A tryptophan on a helix of the target, an MPN domain-containing protein from Alphaproteobacteria, is the landmark of this binding site. Facing it is a minibinder of 63 residues folded into three helices.

Target sequence: MRNKQVLSSWSAVIDYCHAAMAHETKEQFRILFLDKRNTLIADEVQQQGTIDHTPVYPREVVKRALELSATALILVHNHPSGDPTPSRADIDMTKLIAEAAKPLGIALHDHVIIGKDGHVSLKGLRLF

Starting binder: QDNEEWFRNFPDLSDEQREELAEKYREQREAAEEYYRTRSRESKEEWYRAFLATGRTVRRQGQ

Modelled complex:
């Protein structure tokens, strides 16, 4: 029996992201891999630290999603500074991942930036 | 309505909750657009308030 958390409400997603990032003092980029019921299959850190400026490669994200049999993704990162403003690189990366995933039946639900007292949703800002 | 499609990925949200979230994200987006246009202290403060209000709404819905 799998002991995986189901992220079936928007508040559940945001609460998970805050809990996952609350112990991190460094900037991190993570991908949440989900199934159709929004069961969290995997939560993987892709970039960590102040010098990690290498873009996330959409082909590797999609490959990993296929390996995990994920049908949905949520991208998450934090700004320890408290400034929730998305960068142009964040926006462009999000679009490329969404475009690469869609034909394969993999939905990119959102890209969430976690700040100290709240969050930003790139989908909510209509940035992708 | 702007965010309605992706909120449907979360079946535990009521229609009222979806409408409330859509309103808060719209308000946050409008405040962010004003900040990008003006770069004033006042517009940044308004965006930050919208950011906090969205967070409070999400936390309240999770109670």
């Amino acid at each position: 029996m799998r002991n995986k958390q189901v992220l079936s409400s928007w508040s559940a997603v945001i609460d998970y992201c805050h809990a996952a990032m609350a112990h991190e003092t460094k900037e991190q980029f993570r991908i949440l891999f989900l199934d159709k019921r929004n069961t969290l299959i995997a939560d993987e850190v892709q970039q960590q630290g102040t010098i990690d400026h290498t873009p996330v490669y959409p082909r590797e994200v999609v490959k990993r999603a296929l390996e995990l049999s994920a049908t949905a993704l949520i991208l998450v990162h934090n700004h320890p500074s408290g400034d929730p403003t998305p960068s142009r690189a964040d926006i462009d990366m999000t679009k490329l991942i969404a475009e690469a995933a869609k034909p394969l039946g993999i939905a990119l639900h959102d890209h969430v930036i976690i700040g100290k007292d709240g969050h930003v949703s790139l989908k909510g800002l209509r940035l992708f | 309505q702007d965010n309605e499609e992706w909120f449907r990925n979360f079946p535990d949200l009521s229609d009222e909750q979806r409408e409330e979230l859509a309103e808060k994200y719209r308000e946050q987006r409008e405040a962010a657009e004003e900040y990008y246009r003006t770069r004033s202290r006042e517009s940044k403060e308004e965006w930050y308030r919208a950011f906090l209000a969205t967070g409070r709404t999400v936390r309240r819905q999770g109670q």

Every structure and outcome here is a computational prediction, and no binding has been measured.

The tryptophan is target W10, and at the start binder W6, F10, L21, Y25 and V58 surround it. Binder helices 2 and 3 also cover the target strand H119 to S121 and nearby loops. Each step alters the parent, meaning the best design so far, and is compared with it. All substitutions are in the binder.

Step 1 makes W6Y/F10Y, and predicted binding is reduced. In the parent, W6 lies against target W10 and K123, and F10 against target S8, S9, W10 and V13. The variant cannot be placed reliably on the target, and the loss cannot be assigned to either tyrosine alone.

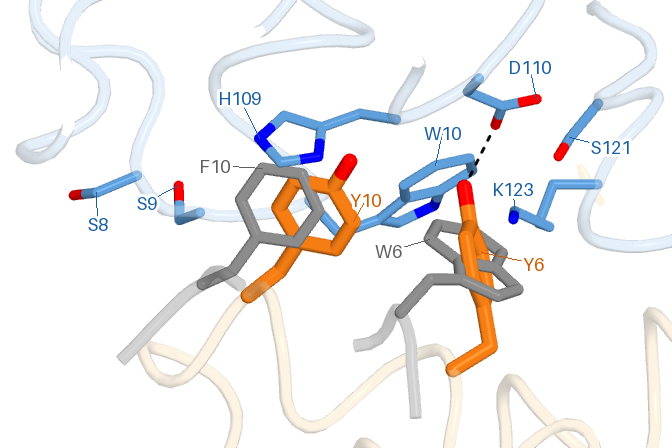
W6Y/F10Y near target W10, H109 and D110, with old side chains in gray, new ones in orange and target residues in blue. Here and below, any dashes link polar atoms that lie close in one sampled model; only those that persist from model to model count as bonds in the text.

With V58I in step 2, the design ranks lower. The valine on helix 3 sits against target W10, S11 and I14. Isoleucine adds a carbon that may crowd this spot, though the variant has no dependable pose to confirm it.

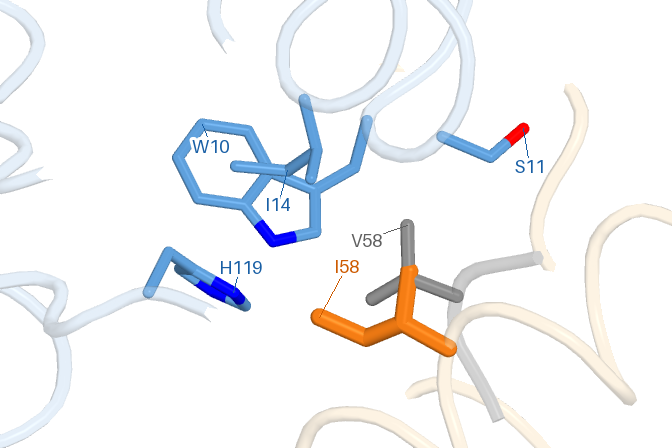
V58I with target W10, S11, I14 and H119.

Step 3 tries R29H, and the modelled interaction gets weaker. The arginine on helix 2 rests against target L125 and R126, despite sharing a positive charge with the latter. Histidine should ease that repulsion but may lack the reach to keep the packing. Its placement is uncertain.

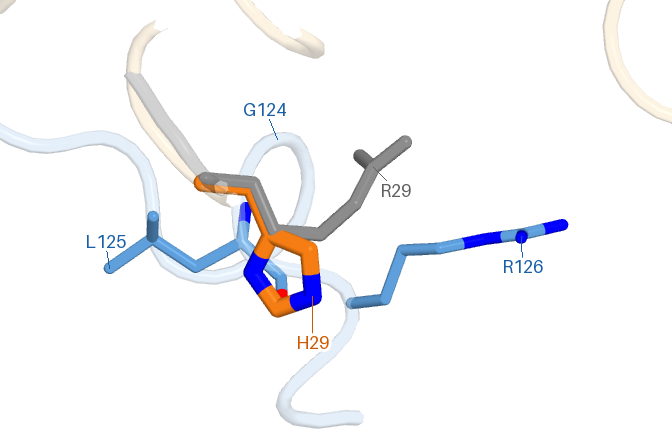
R29H laid onto the parent's pose, beside target G124, L125 and R126.

Step 4 brings F7L/L52R, and predicted binding is greatly improved. F7 has no consistent target contact, whereas the new leucine meets target W10. On helix 3, arginine lies against target D117 as leucine did, putting a positive charge near an acid, although no salt bridge is modelled. Binder N3 also gains a hydrogen bond to target S121, and binder F10 and P11 reach target N38. Either substitution, or both, could be responsible, and they are carried forward together.

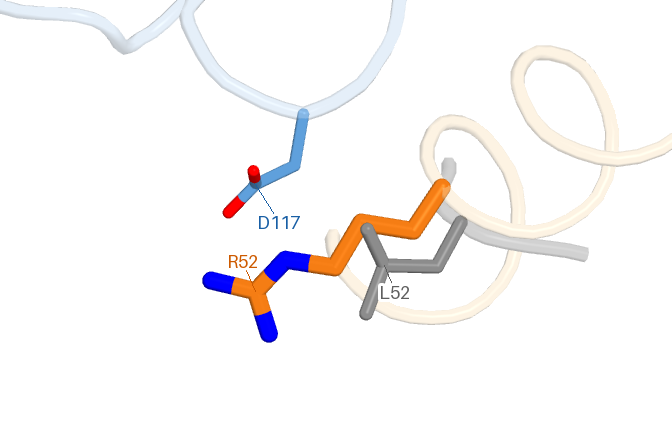
L52R beside target D117.

In step 5, R59L leaves predicted binding essentially unchanged. The arginine only grazes target D15, and leucine finds no lasting partner, which suggests that neither contributes much from this part of helix 3. The parent keeps R59.

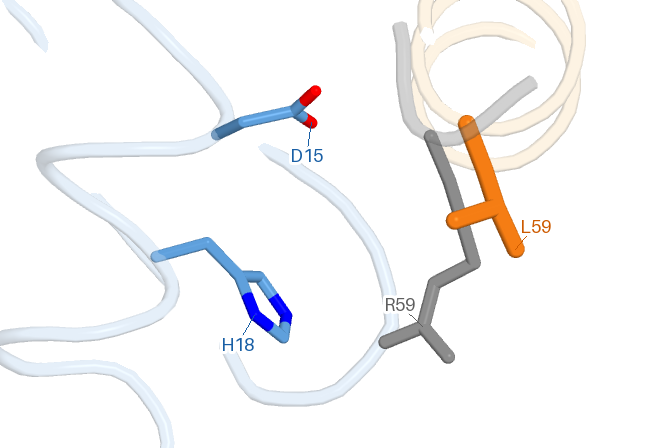
R59L with target D15 and H18.

F10I, in step 6, ranks lower. From the loop after helix 1, the parent's phenylalanine spans target S9, W10, L34, N38 and I74. Isoleucine touches only target W10 and H109. It is still hydrophobic, but its short, branched shape probably cannot cover the same surface as a flat ring.

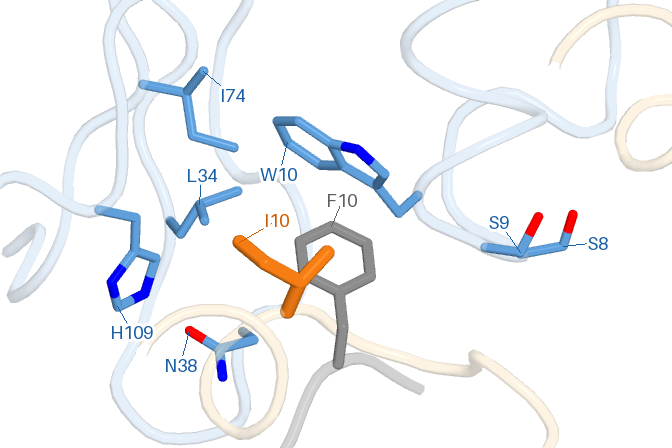
F10I among target W10, L34, N38, I74 and H109.

Step 7 makes W6Y alone, and the modelled interaction gets stronger. Both rings contact target W10, H109 and D110, but tryptophan hydrogen bonds to the backbone of target H109, while tyrosine bonds to target D110. A phenolic hydroxyl is a good donor for a carboxylate, which may explain the gain. Y6 joins L7 and R52 in the parent. The same substitution belonged to the lower-ranking pair in step 1, so a pair's result need not hold for each member on another parent.

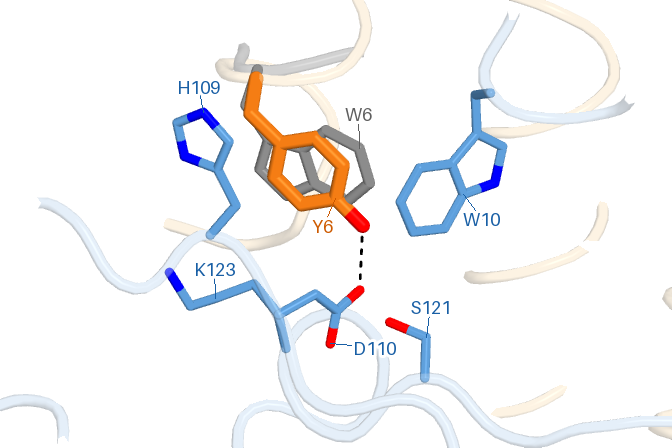
W6Y with target W10, H109 and D110.

With T54H in step 8, predicted binding is sharply reduced. The threonine on helix 3 nestles against target H119. A bulkier imidazole ring may not fit there, but the variant gives no trustworthy pose to inspect.

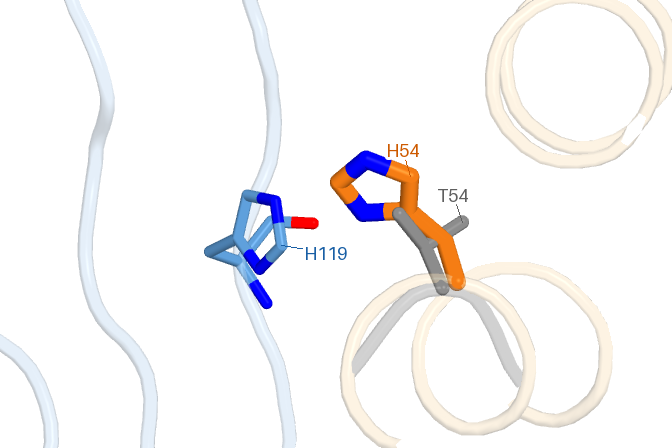
T54H laid onto the parent's pose, next to target H119.

Step 9 tests F10Y alone, and it ranks far lower. Of the phenylalanine's partners, tyrosine keeps only target W10, and binder L7 loses its own contact with that tryptophan. The added hydroxyl is probably hard to accommodate beside the nonpolar target L34 and I74. Taken with F10I, this suggests a pocket sensitive to both shape and polarity.

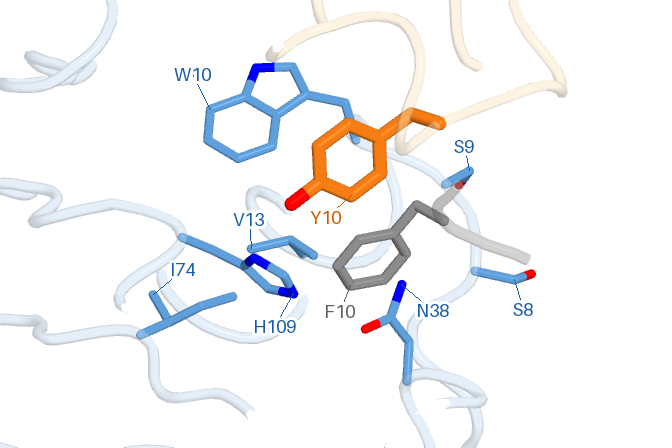
F10Y among target W10, V13, N38 and I74.

Q61I follows in step 10, and the modelled interaction gets much weaker. Near the end of helix 3, glutamine hydrogen bonds to target S11. Isoleucine's side chain cannot do so and merely brushes the serine. Binder F10 also loses target L34 and I74, so the bond may help set how the whole binder sits.

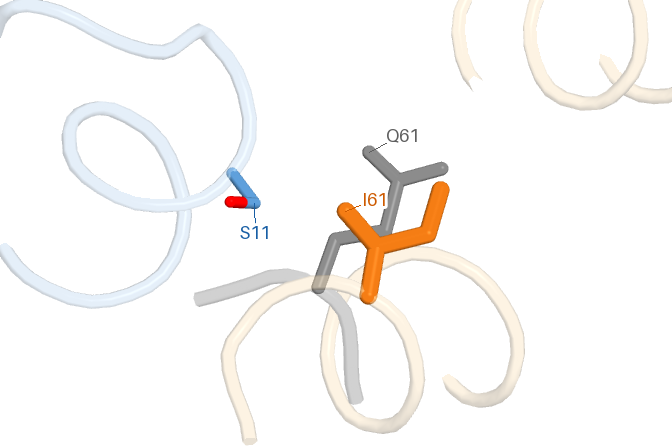
Q61I beside target S11.

In step 11, N3Y/R59Y greatly reduces predicted binding. Y3 keeps the asparagine's hydrogen bond to target S121 and contact with K123, and adds target G124. Y59 trades target D15 for I14, H18, D117 and G118, and bonds to the target backbone at G115 and G118. These richer local contacts do not explain the drop. The cost may lie elsewhere, since binder Y6 loses its bond to target D110 and binder F10 leaves target L34.

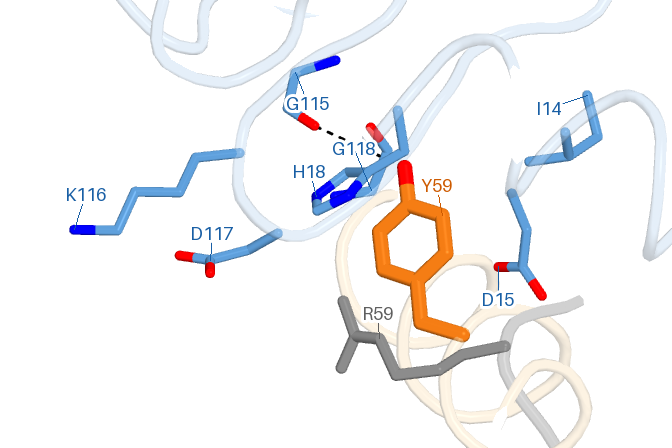
R59Y with target I14, D15, H18 and G115 to G118.

Step 12 combines N3D/G55M, and the design ranks far lower, with no reliable placement. Aspartate puts a charge where asparagine bonds to target S121. Methionine adds a long side chain where glycine skims target D117, G118 and H119. Crowding there is plausible, but the two effects cannot be separated.

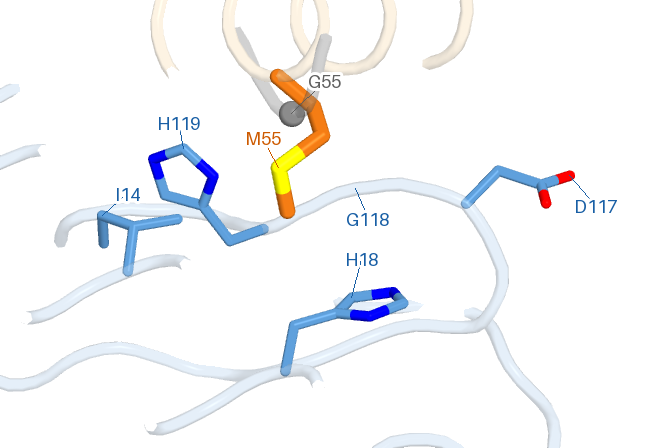
G55M with target I14, H18 and D117 to H119.

D12I, in step 13, makes the modelled interaction much weaker. The loop aspartate hydrogen bonds to target S8 and lies against target S8 and S9. Isoleucine keeps the packing without the bond, while binder F10 loses target L34 and I74 and binder P11 loses target N38. The polar contact may hold this loop in position.

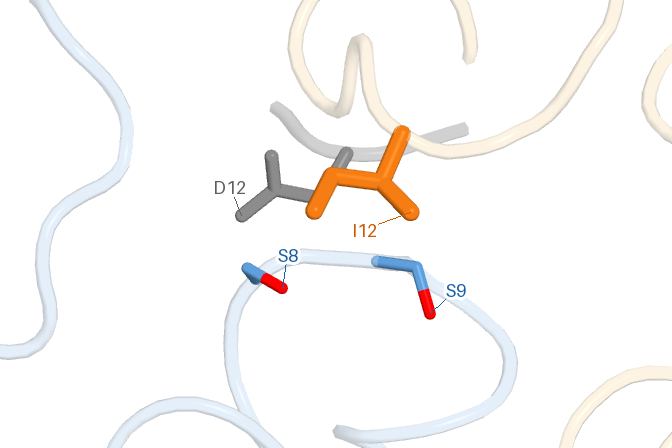
D12I beside target S8 and S9.

Step 14 makes D12K/F51K, and predicted binding falls steeply. K12 bonds to target S8 backbone to backbone, replacing the aspartate's hydrogen bond, and no longer touches target S9. Where F51 lies on target P84 and G118, K51 contacts target P84 and V120, forms a salt bridge with D83 and bonds to T85. The new polar contacts evidently do not offset what the pair costs, and either lysine could be at fault.

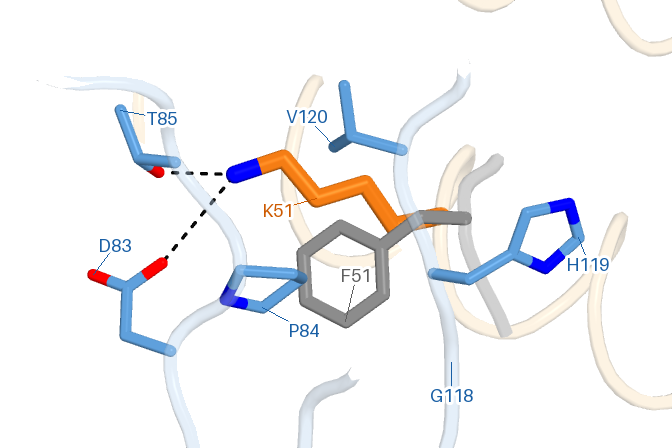
F51K with target D83, P84, T85, G118 and V120.

With L7I in step 15, the design ranks lower. Both isomers touch target W10, so that contact alone does not explain the difference. Branching nearer the backbone may shift the surrounding packing: binder Y25 no longer lies against target W10, and binder Q28 loses target V120 and its bond to the S121 backbone.

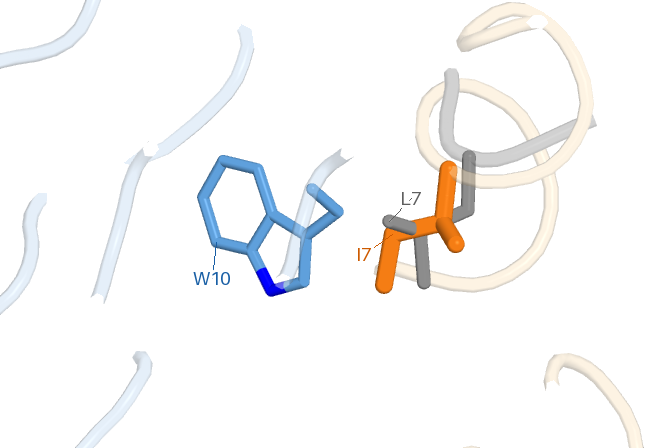
L7I beside target W10.

Step 16 tries F51M, and predicted binding stays about the same. Methionine keeps the contact with target P84 and gives up G118, while binder K44 gains a salt bridge to target D83. A flexible nonpolar side chain seems able to stand in for the ring. The parent retains F51.

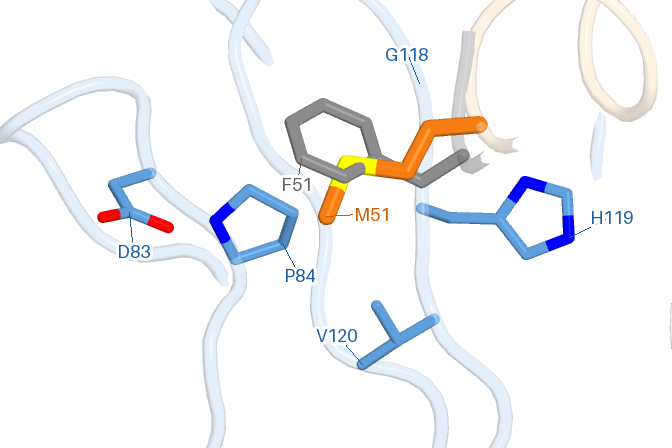
F51M with target D83, P84 and G118 to V120.

In step 17, W47F/Q61I greatly weakens the modelled interaction. Phenylalanine still meets target V120 but lacks the indole NH with which tryptophan can bond to target T85. Isoleucine touches target S11 without the glutamine's hydrogen bond. Because Q61I alone is already very costly, this says little about W47F.

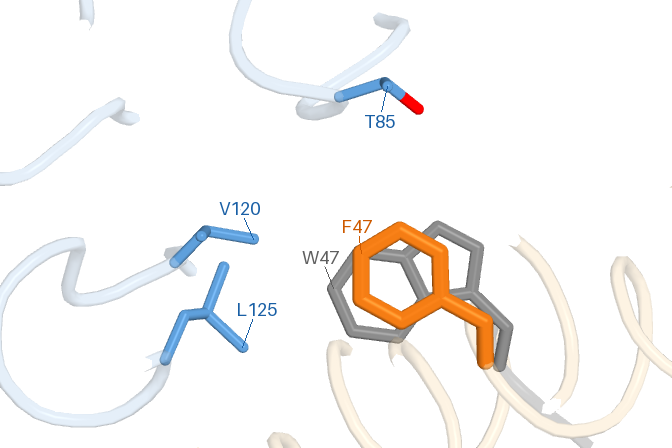
W47F with target T85, V120 and L125.

Q28H, in step 18, ranks far lower. The glutamine on helix 2 hydrogen bonds to the target backbone at H119 and S121 and rests on V120. Histidine loses all of this and touches target L125 instead. A glutamine amide can donate and accept hydrogen bonds along a strand edge, with a geometry that the shorter, stiffer histidine probably cannot match.

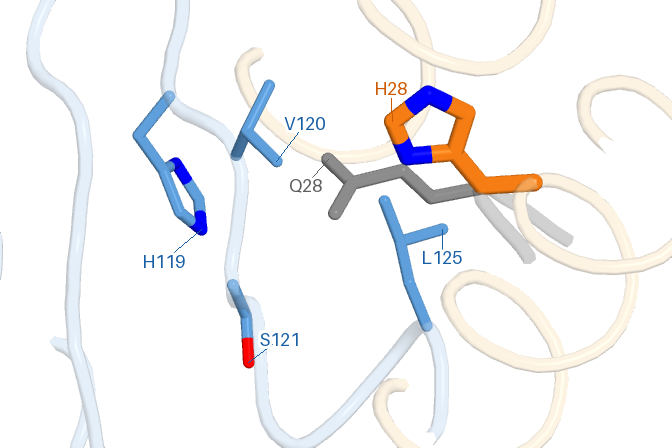
Q28H with target H119, V120, S121 and L125.

Step 19 pairs A32E/W47F, and predicted binding is greatly reduced. The alanine on helix 2 makes only glancing contact with target L125, so glutamate would bring bulk and charge toward a nonpolar residue. W47F again removes the donor for target T85. No dependable pose emerges, and either change may contribute.

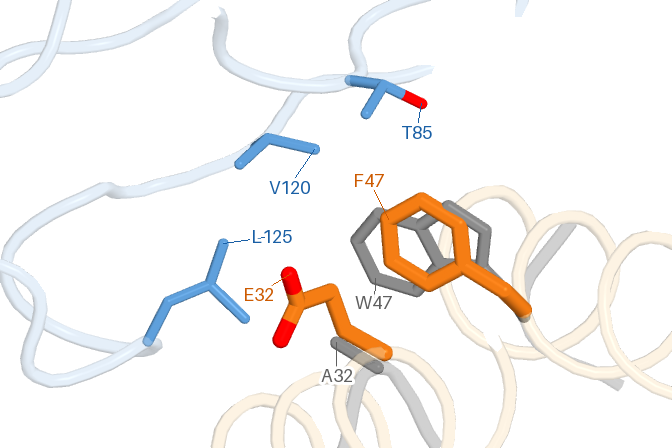
A32E/W47F laid onto the parent's pose, near target T85, V120 and L125.

The best design overall is the parent from step 7. It carries W6Y/F7L/L52R, ranks far higher than the start and has a confidently predicted interface.

Final binder: QDNEEYLRNFPDLSDEQREELAEKYREQREAAEEYYRTRSRESKEEWYRAFRATGRTVRRQGQ

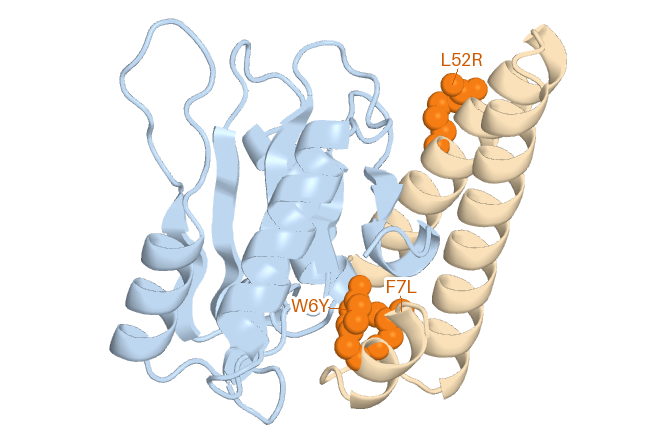
The final complex, with the target in pale blue, the binder in pale orange and the W6Y/F7L/L52R side chains as orange spheres.

The predictions favor a closely fitted nonpolar cluster around target W10, formed by binder Y6, L7, F10, L21 and Y25. Position 10 does best with phenylalanine, position 7 prefers leucine to isoleucine, and position 6 benefits from a tyrosine that can bond to target D110. Around this cluster they favor polar side chains with specific partners: binder D12 with target S8, binder Q61 with target S11, and binder Q28 with the target backbone at H119 and S121. Binder position 51 accepts phenylalanine or methionine against target P84, and position 59 accepts arginine or leucine. Binder R52 plausibly suits target D117, though its benefit is seen only together with L7.

The predictions argue against replacing the hydrogen-bonding D12 or Q61 with a hydrophobic residue, putting histidine at binder position 28 or 29, or enlarging binder T54 or V58. With less certainty, they also favor keeping binder A32 and G55 small. Extra contacts alone do not raise predicted binding, and the designs that rank highest keep both the fit around target W10 and the hydrogen bonds that border it.